Minibinder designs against adenosylcobinamide kinase

The target is adenosylcobinamide kinase from Clostridia.

Target sequence: MKMVIGGAYQGKTDYAKQAYPNLVWSDGASCDLKDIFSCSGIVHFEEFVRRWIRENKAEHATDLAEQILQENPDLIVVTAEVGYGLVPVDAFERQYREAVGRICTNLAACADRVDRVQCGIGIRIK

Starting binder sequence: SRRRRIRRLRRDARRIEELVARIRAGEASPAEVAEFWRAADRFFGESPFLPEMLEQRLRLGRGD

Predicted complex (target, then binder):
Amino acid sequence: MKMVIGGAYQGKTDYAKQAYPNLVWSDGASCDLKDIFSCSGIVHFEEFVRRWIRENKAEHATDLAEQILQENPDLIVVTAEVGYGLVPVDAFERQYREAVGRICTNLAACADRVDRVQCGIGIRIK
Amino acid sequence: SRRRRIRRLRRDARRIEELVARIRAGEASPAEVAEFWRAADRFFGESPFLPEMLEQRLRLGRGD
């Protein structure tokens, strides 16, 4: 598993597409939820998690990370760094923030490589 | 003051732009690369209202 992370508007997708050329990318905002277990790479993984939690319960979010690692261990994940800044007022947004943070931590712990992107500049942090 | 804070943030944004340009051109020293990471982390931590300005000046894509 490999990951590309960064804040909003940092150029993560373009960086990932250059680092892993000729990959077919699924869009986490719109792909079929079951595609996560078979796709080669995913962009907007934080939006995938949002959609997945709406179809499933947030308490099952850590099971998703384990299942991805077991069924699609070569997945390349592009994700926003969620969980910084002010705590959301909305209960779902708080659950989402907690769940995506936990999922991404579990994935990063097992990843072979993690790159962080700021201002279109990437650096390997793992 | 708000005016002094805005002037400081704009100065930091210009410096980040300079460092990005040098990094992209392969001309940045290791010290300049380290300066970039520190400056970018500080700027985005202090600048909830100016990220779009820096993004536009750097021609970063929407959605990431």

All structures and changes in binding described here are computed predictions, not measurements.

The first design changes binder leucine 54 to arginine, in helix 3, and is predicted to strengthen binding. The starting binder has no reliable placement on the target, whereas this one settles into position. Arg54 makes no lasting contact with the target, so its contacts do not explain the gain. This design becomes the running best.

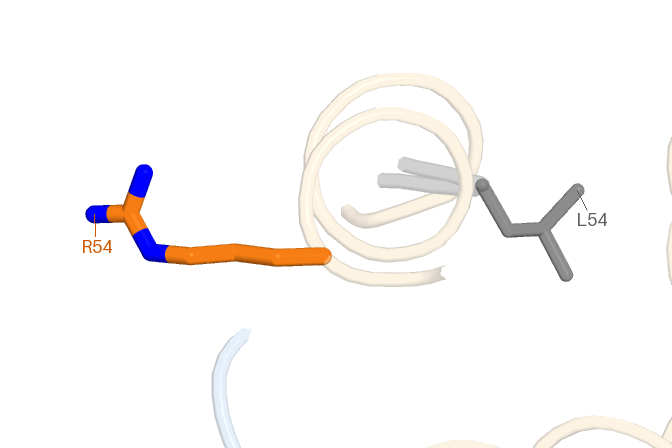
Leucine 54 to arginine, with the old binder laid onto the new pose, the old side chain gray and the new orange; target residues, blue in close-ups, are too distant to appear. Here and below, any dashes link polar atoms that lie close in one sampled model; the description keeps to bonds found in a majority of the models.

Changing phenylalanine 36 to threonine and phenylalanine 44 to valine, both in helix 2, is predicted to weaken binding greatly. In the running best, Phe36 lies against target Gln118, Cys119 and Ile121, and Phe44 against target Gln10 and Cys119. With the smaller side chains the binder has no dependable placement, perhaps because they cannot cover the same surface. Neither is kept.

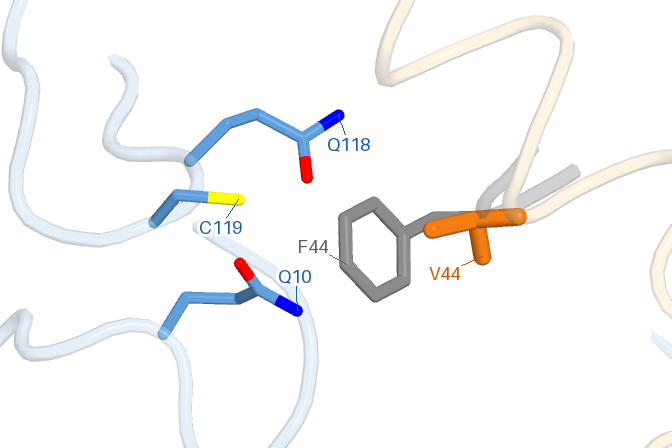
Phenylalanine 44 to valine, laid onto the earlier pose, with target Gln10, Gln118 and Cys119.

Next come phenylalanine 44 to glutamate and, in the tail loop, arginine 62 to phenylalanine. The pair is predicted to weaken binding. Arg62 forms a backbone-to-backbone hydrogen bond with target Tyr9 and rests against target Gln10, Cys119 and Gly120. Both replacements thus affect the same patch, which may be why the binder's position becomes uncertain. The running best stands.

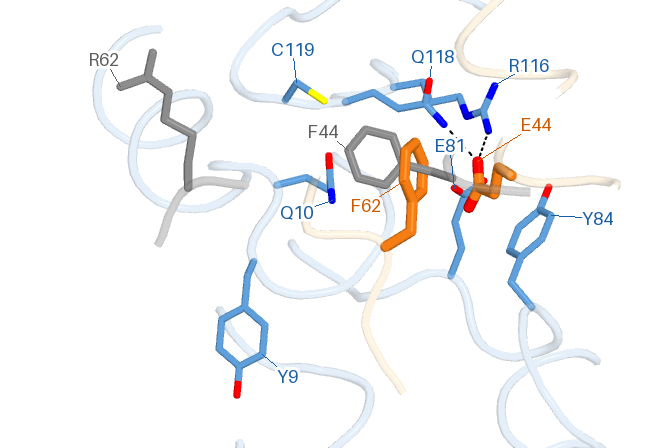
Phenylalanine 44 to glutamate and arginine 62 to phenylalanine, near target Tyr9, Gln10 and Cys119.

On its own, phenylalanine 44 to serine is predicted to weaken binding sharply and is dropped. The binder no longer docks in a defined way, and here a single replacement is responsible. A small polar side chain probably cannot stand in for the broad ring that covers target Gln10 and Cys119.

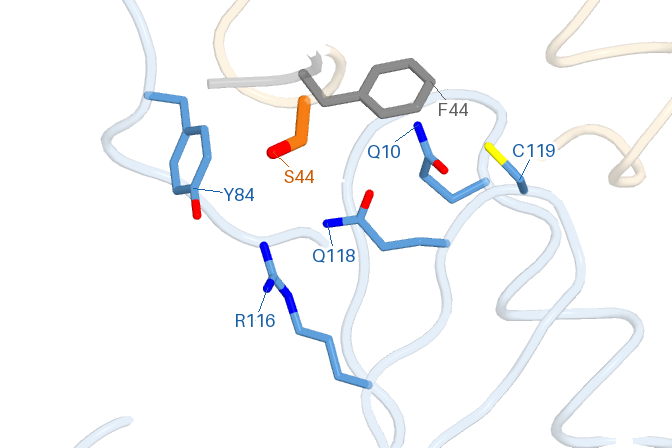
Phenylalanine 44 to serine, with target Gln10, Tyr84, Arg116, Gln118 and Cys119.

A design combining phenylalanine 36 to methionine with aspartate 64 to asparagine is predicted to weaken binding greatly. Asp64, at the binder's end, forms a salt bridge with target Lys12 and a backbone hydrogen bond to target Thr13. Asparagine lacks the side-chain charge, and methionine offers target Ile121 a flexible chain in place of a ring. Either could explain why no clear complex emerges, and both are discarded.

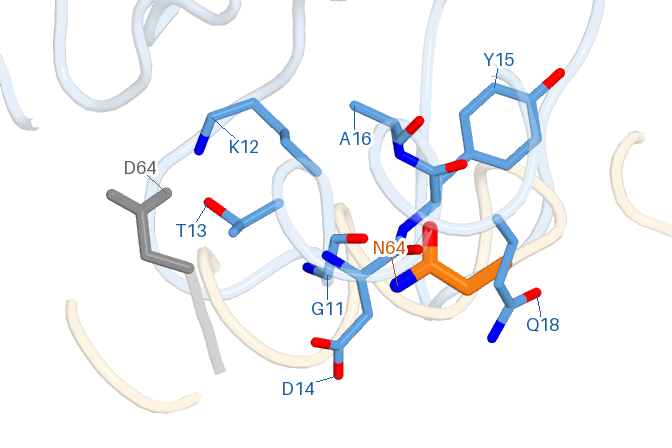
Aspartate 64 to asparagine, laid onto the earlier pose, near target Gly11, Lys12 and Thr13.

Changing phenylalanine 44 to leucine and phenylalanine 49 to tryptophan is predicted to weaken binding. Phe49, also in helix 2, sits against target Gly85 and Leu86. Both new side chains are hydrophobic, yet the binder loses its defined placement, which suggests that shape matters at one or both sites. The phenylalanines stay.

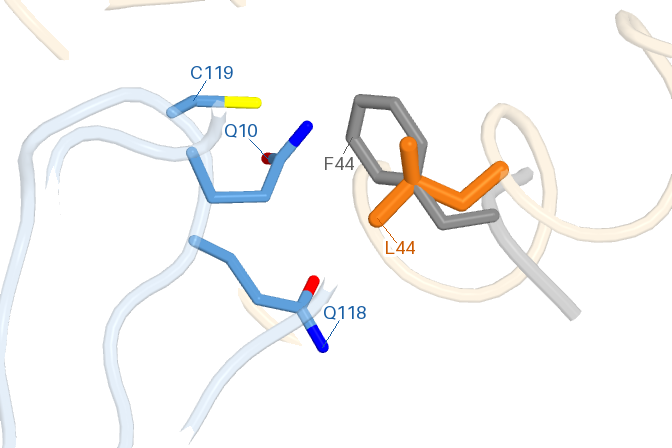
Phenylalanine 44 to leucine, with target Gln10, Gln118 and Cys119.

Arginine 24 to methionine, in helix 1, together with arginine 62 to lysine is predicted to weaken binding by a wide margin. Methionine cannot reproduce the hydrogen bond from Arg24 to the backbone of target Cys119. Lysine keeps the charge at 62 but lacks arginine's flat guanidinium group. The docking is too uncertain to separate these effects, and neither replacement is kept.

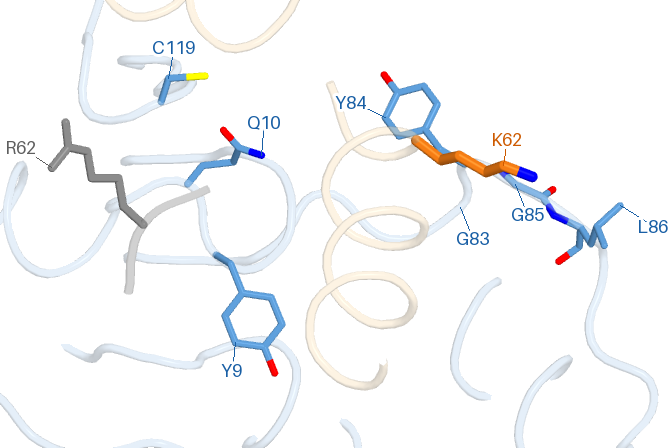
Arginine 62 to lysine, laid onto the earlier pose, near target Tyr9, Gln10 and Cys119.

The next design pairs arginine 24 to glutamine with phenylalanine 44 to tryptophan, and is predicted to weaken binding. Glutamine can donate a hydrogen bond but may be too short to reach the backbone of target Cys119, while the larger ring may fit poorly between that residue and target Gln10. With no trustworthy complex, both ideas remain inferences. The running best is unchanged.

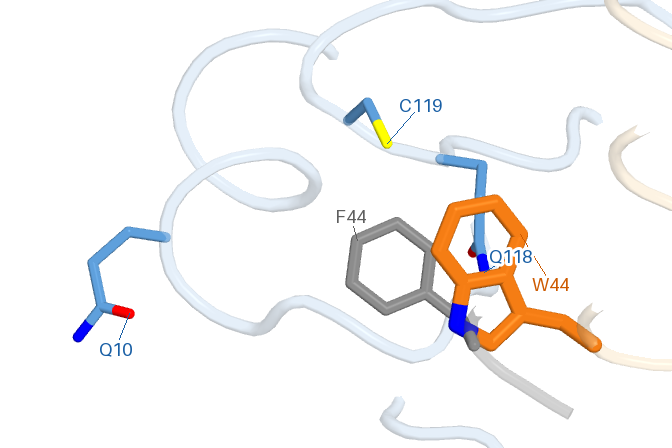
Phenylalanine 44 to tryptophan, with target Gln10, Gln118 and Cys119.

Alanine 40 to leucine and phenylalanine 44 to leucine, one turn apart on helix 2, are together predicted to weaken binding greatly. Ala40 lies against target Gln118, where there may be little room for more than a methyl group. Adding bulk there while removing the neighbouring ring leaves the binder without a settled position, and the pair is dropped.

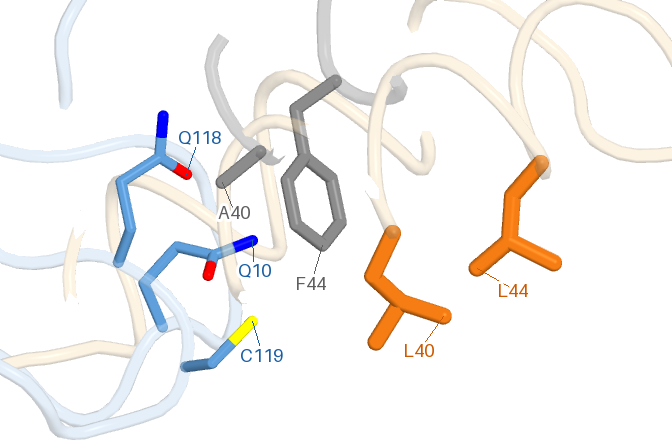
Phenylalanine 44 to leucine and alanine 40 to leucine, laid onto the earlier pose, with target Gln10, Gln118 and Cys119.

Changing arginine 24 to tryptophan and phenylalanine 44 to arginine is predicted to weaken binding sharply. Both original residues meet target Cys119, one through a hydrogen bond and the other through nonpolar contact. Exchanging their charged and aromatic characters probably mismatches at least one site. No reliable docking results, and neither replacement goes forward.

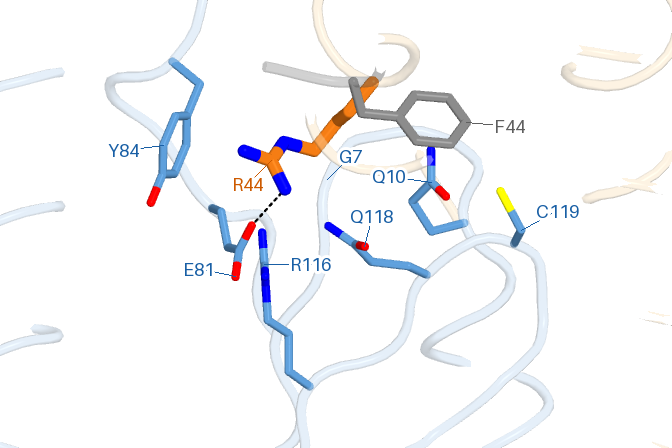
Phenylalanine 44 to arginine, near target Gln10, Glu81, Tyr84 and Cys119.

A design with alanine 40 to leucine and phenylalanine 49 to leucine is predicted to weaken binding greatly and is set aside. The binder's placement becomes uncertain even though Phe44 is intact. Crowding at target Gln118, poorer coverage of target Gly85 and Leu86, or both could be responsible.

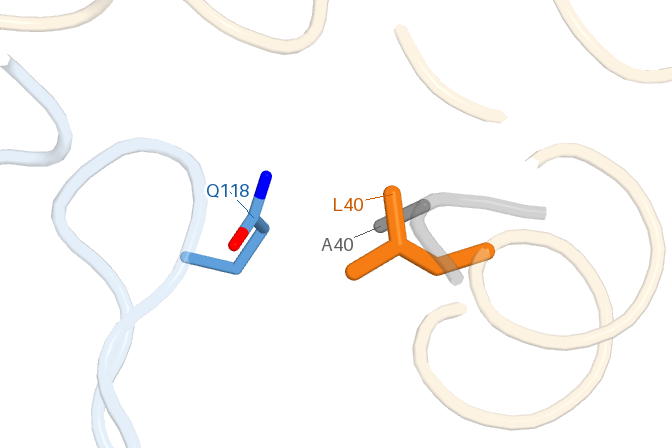
Alanine 40 to leucine, with target Gln118.

Next are glutamate 18 to arginine, in helix 1, and glycine 61 to tyrosine, in the tail. Together they are predicted to strengthen binding. Gly61 only grazes target Tyr9, whereas Tyr61 rests against it, giving that aromatic residue a ring as a partner. Position 18 has no persistent target contact before or after, so the tyrosine is the likelier contributor, though this design does not isolate it. Both replacements join the running best.

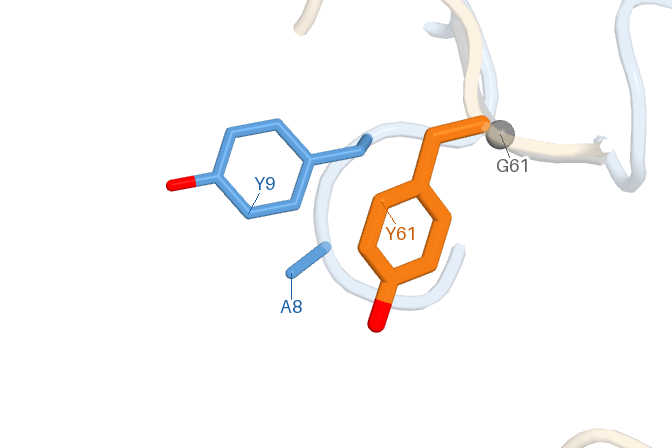
Glycine 61 to tyrosine, with target Ala8 and Tyr9.

Phenylalanine 44 to tryptophan with leucine 60 to serine, in helix 3, is predicted to weaken binding by a wide margin. Leu60 makes only glancing contact with target Cys119, but serine is less favourable in a helix and might loosen the approach to the tail. Tryptophan may again be too bulky beside target Gln10 and Cys119. The complex is poorly defined, and both are discarded.

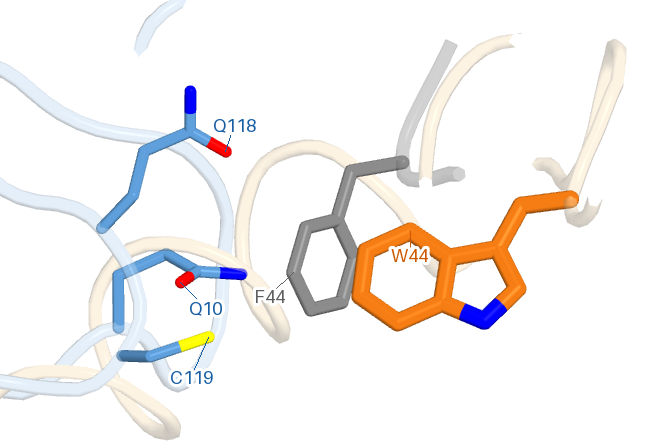
Phenylalanine 44 to tryptophan, laid onto the earlier pose, with target Gln10, Gln118 and Cys119.

In the tail, tyrosine 61 to alanine and aspartate 64 to asparagine are together predicted to weaken binding greatly. Ala61 still meets target Tyr9, but Asn64 keeps neither the salt bridge to target Lys12 nor the hydrogen bond to target Thr13. The backbone hydrogen bond between binder Gly63 and target Gly11 also goes, as do the contacts of binder Arg62 with target Gln10 and binder Ala40 with target Gln118. The end of the tail appears to come away from the target. Neither replacement is kept.

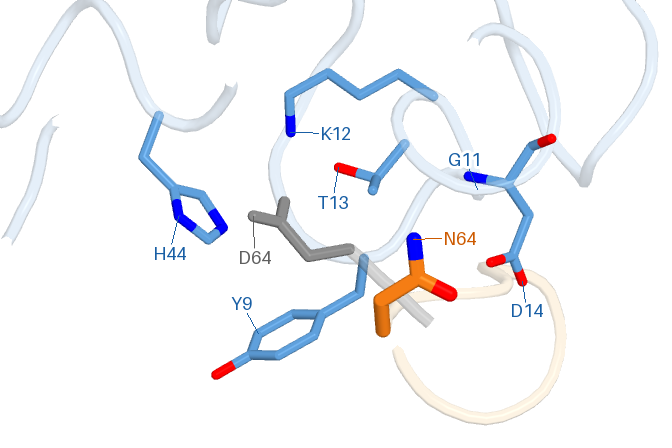
Aspartate 64 to asparagine, near target Tyr9, Gly11, Lys12 and Thr13.

Changing alanine 40 to tryptophan and phenylalanine 44 to histidine is predicted to weaken binding sharply. The binder docks differently. Trp40 lies against target Ile125 instead of Gln118, while His44 leaves target Gln10 and Cys119 for Arg116, Ile123 and Ile125, making a backbone hydrogen bond to that arginine. The new contacts likely reflect a helix that no longer fits its former site. The running best stands.

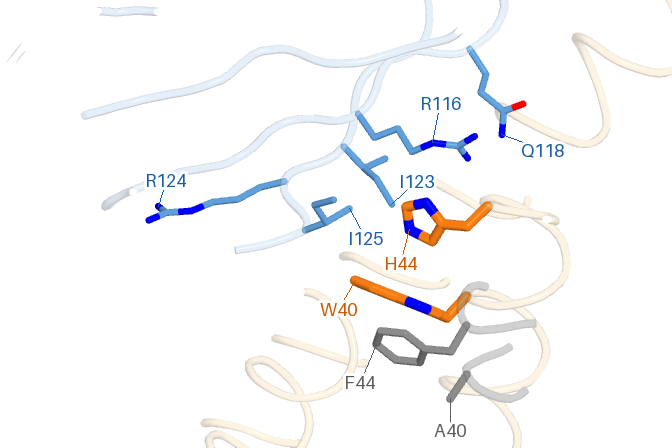
Phenylalanine 44 to histidine and alanine 40 to tryptophan, with the old binder laid onto the new pose, near target Arg116, Gln118, Ile123 and Ile125.

Isoleucine 6 to valine, in helix 1, combined with tyrosine 61 to glycine is predicted to weaken binding greatly and is dropped. Neither residue at position 6 holds a target contact. Gly61 merely brushes target Tyr9 and Gln10, and a regained hydrogen bond from binder Arg24 to the backbone of target Cys119 does not compensate. This supports a role for the Tyr61 ring, although an effect of Val6 within the binder cannot be excluded.

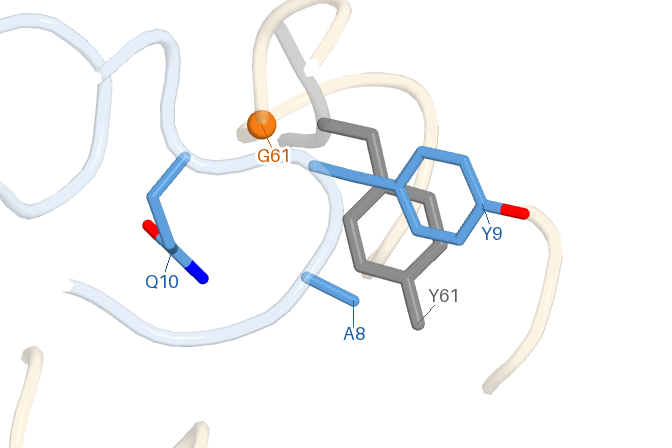
Tyrosine 61 to glycine, with target Ala8, Tyr9 and Gln10.

A design with tryptophan 37 to serine, in helix 2, and aspartate 64 to proline is predicted to strengthen binding. Trp37 spreads over target Arg116 to Gln118 and Ile121 to Ile123. Ser37 instead makes a hydrogen bond to target Gln118, and binder Val33 now reaches target Ile123, suggesting that the helix sits more snugly. Pro64 gives up the salt bridge but has backbone-to-backbone hydrogen bonds with target Lys12 and Thr13, perhaps helped by its rigid ring. The gain cannot be divided between the replacements, and both enter the running best.

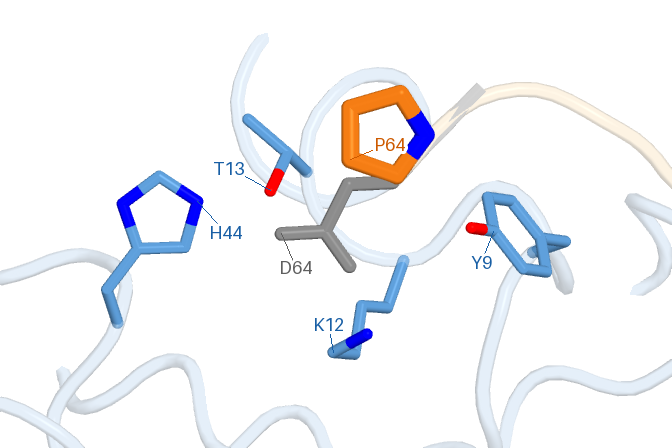
Aspartate 64 to proline, with target Tyr9, Lys12, Thr13 and His44.

Phenylalanine 36 to tryptophan with serine 37 to glutamine is predicted to weaken binding by a wide margin. Trp36 keeps contact with target Gln118, Ile121 and Ile123 but not Cys119, and Gln37 only skims target Gln118 and Ile123, without the hydrogen bond. Binder Val33 and Ala40 lose their contacts with target Ile123 and Gln118, respectively, although binder Arg24 gains a hydrogen bond to the backbone of target Cys119. The larger side chains may prop helix 2 away from the surface. Both are discarded.

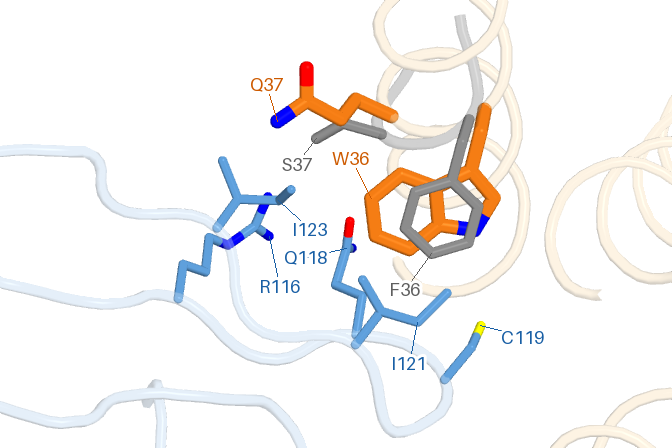
Phenylalanine 36 to tryptophan and serine 37 to glutamine, with target Arg116, Gln118, Cys119, Ile121 and Ile123.

Serine 37 to tyrosine alone is predicted to weaken binding greatly. Tyr37 lies against target Gln118 and Ile123 and hydrogen bonds to the backbone of target Ile121 and Ile123. However, the hydrogen bond to target Gln118 is gone, and binder Val33 parts from target Ile123. Close seating of the helix seems to matter more than what a large ring can add here. Serine stays.

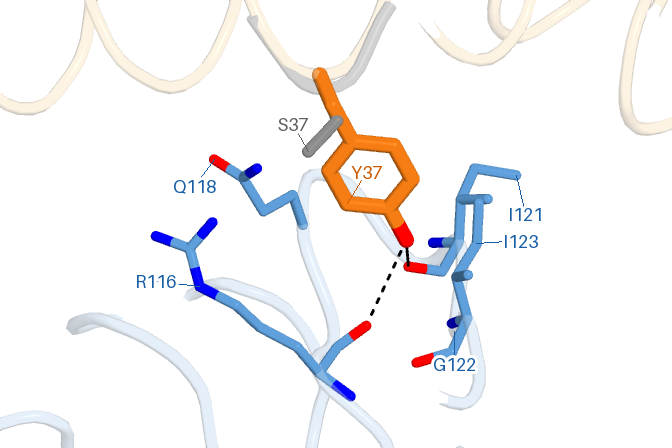
Serine 37 to tyrosine, with target Arg116, Gln118, Ile121, Gly122 and Ile123.

The best design overall carries glutamate 18 to arginine, tryptophan 37 to serine, leucine 54 to arginine, glycine 61 to tyrosine and aspartate 64 to proline. It is predicted to bind far more strongly than the starting binder, with a well-defined interface.

Final binder sequence: SRRRRIRRLRRDARRIERLVARIRAGEASPAEVAEFSRAADRFFGESPFLPEMREQRLRLYRGP

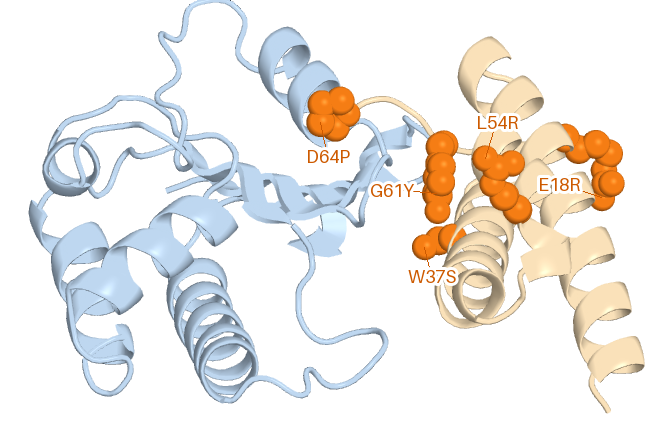
The whole final complex, with the target pale blue, the binder pale orange and the side chains that differ from the start as orange spheres.

The predictions favor a binder that lays helix 2 closely along target Arg116 to Ile123. They favor phenylalanine at binder position 44, against target Gln10 and Cys119, where every design with a replacement fares worse. They also favor it at 36, against target Gln118, Cys119, Ile121 and Ile123, and at 49, against target Gly85 and Leu86, although those positions are only changed alongside others. Small residues suit the positions facing target Gln118, with serine at 37 for a hydrogen bond and alanine at 40 for a close fit. Around these, binder Asp41 forms a salt bridge with target Arg116 and a hydrogen bond to target Gln118, binder Val20 and Ile23 cover target Ile121, and binder Val33 meets target Ile123. These supporting positions are not varied.

In the tail, the predictions favor tyrosine at 61 against target Tyr9, arginine at 62 against target Gln10 and Cys119, and a backbone running through Arg62, Gly63 and Pro64 that hydrogen bonds along target Tyr9 to Thr13. Arginine is also favored over leucine at 54, for reasons the contacts do not show. They disfavor replacing the interface phenylalanines, adding bulk at 37 or 40, removing the ring at 61 and placing asparagine at 64, with the caution that most of this evidence comes from paired replacements.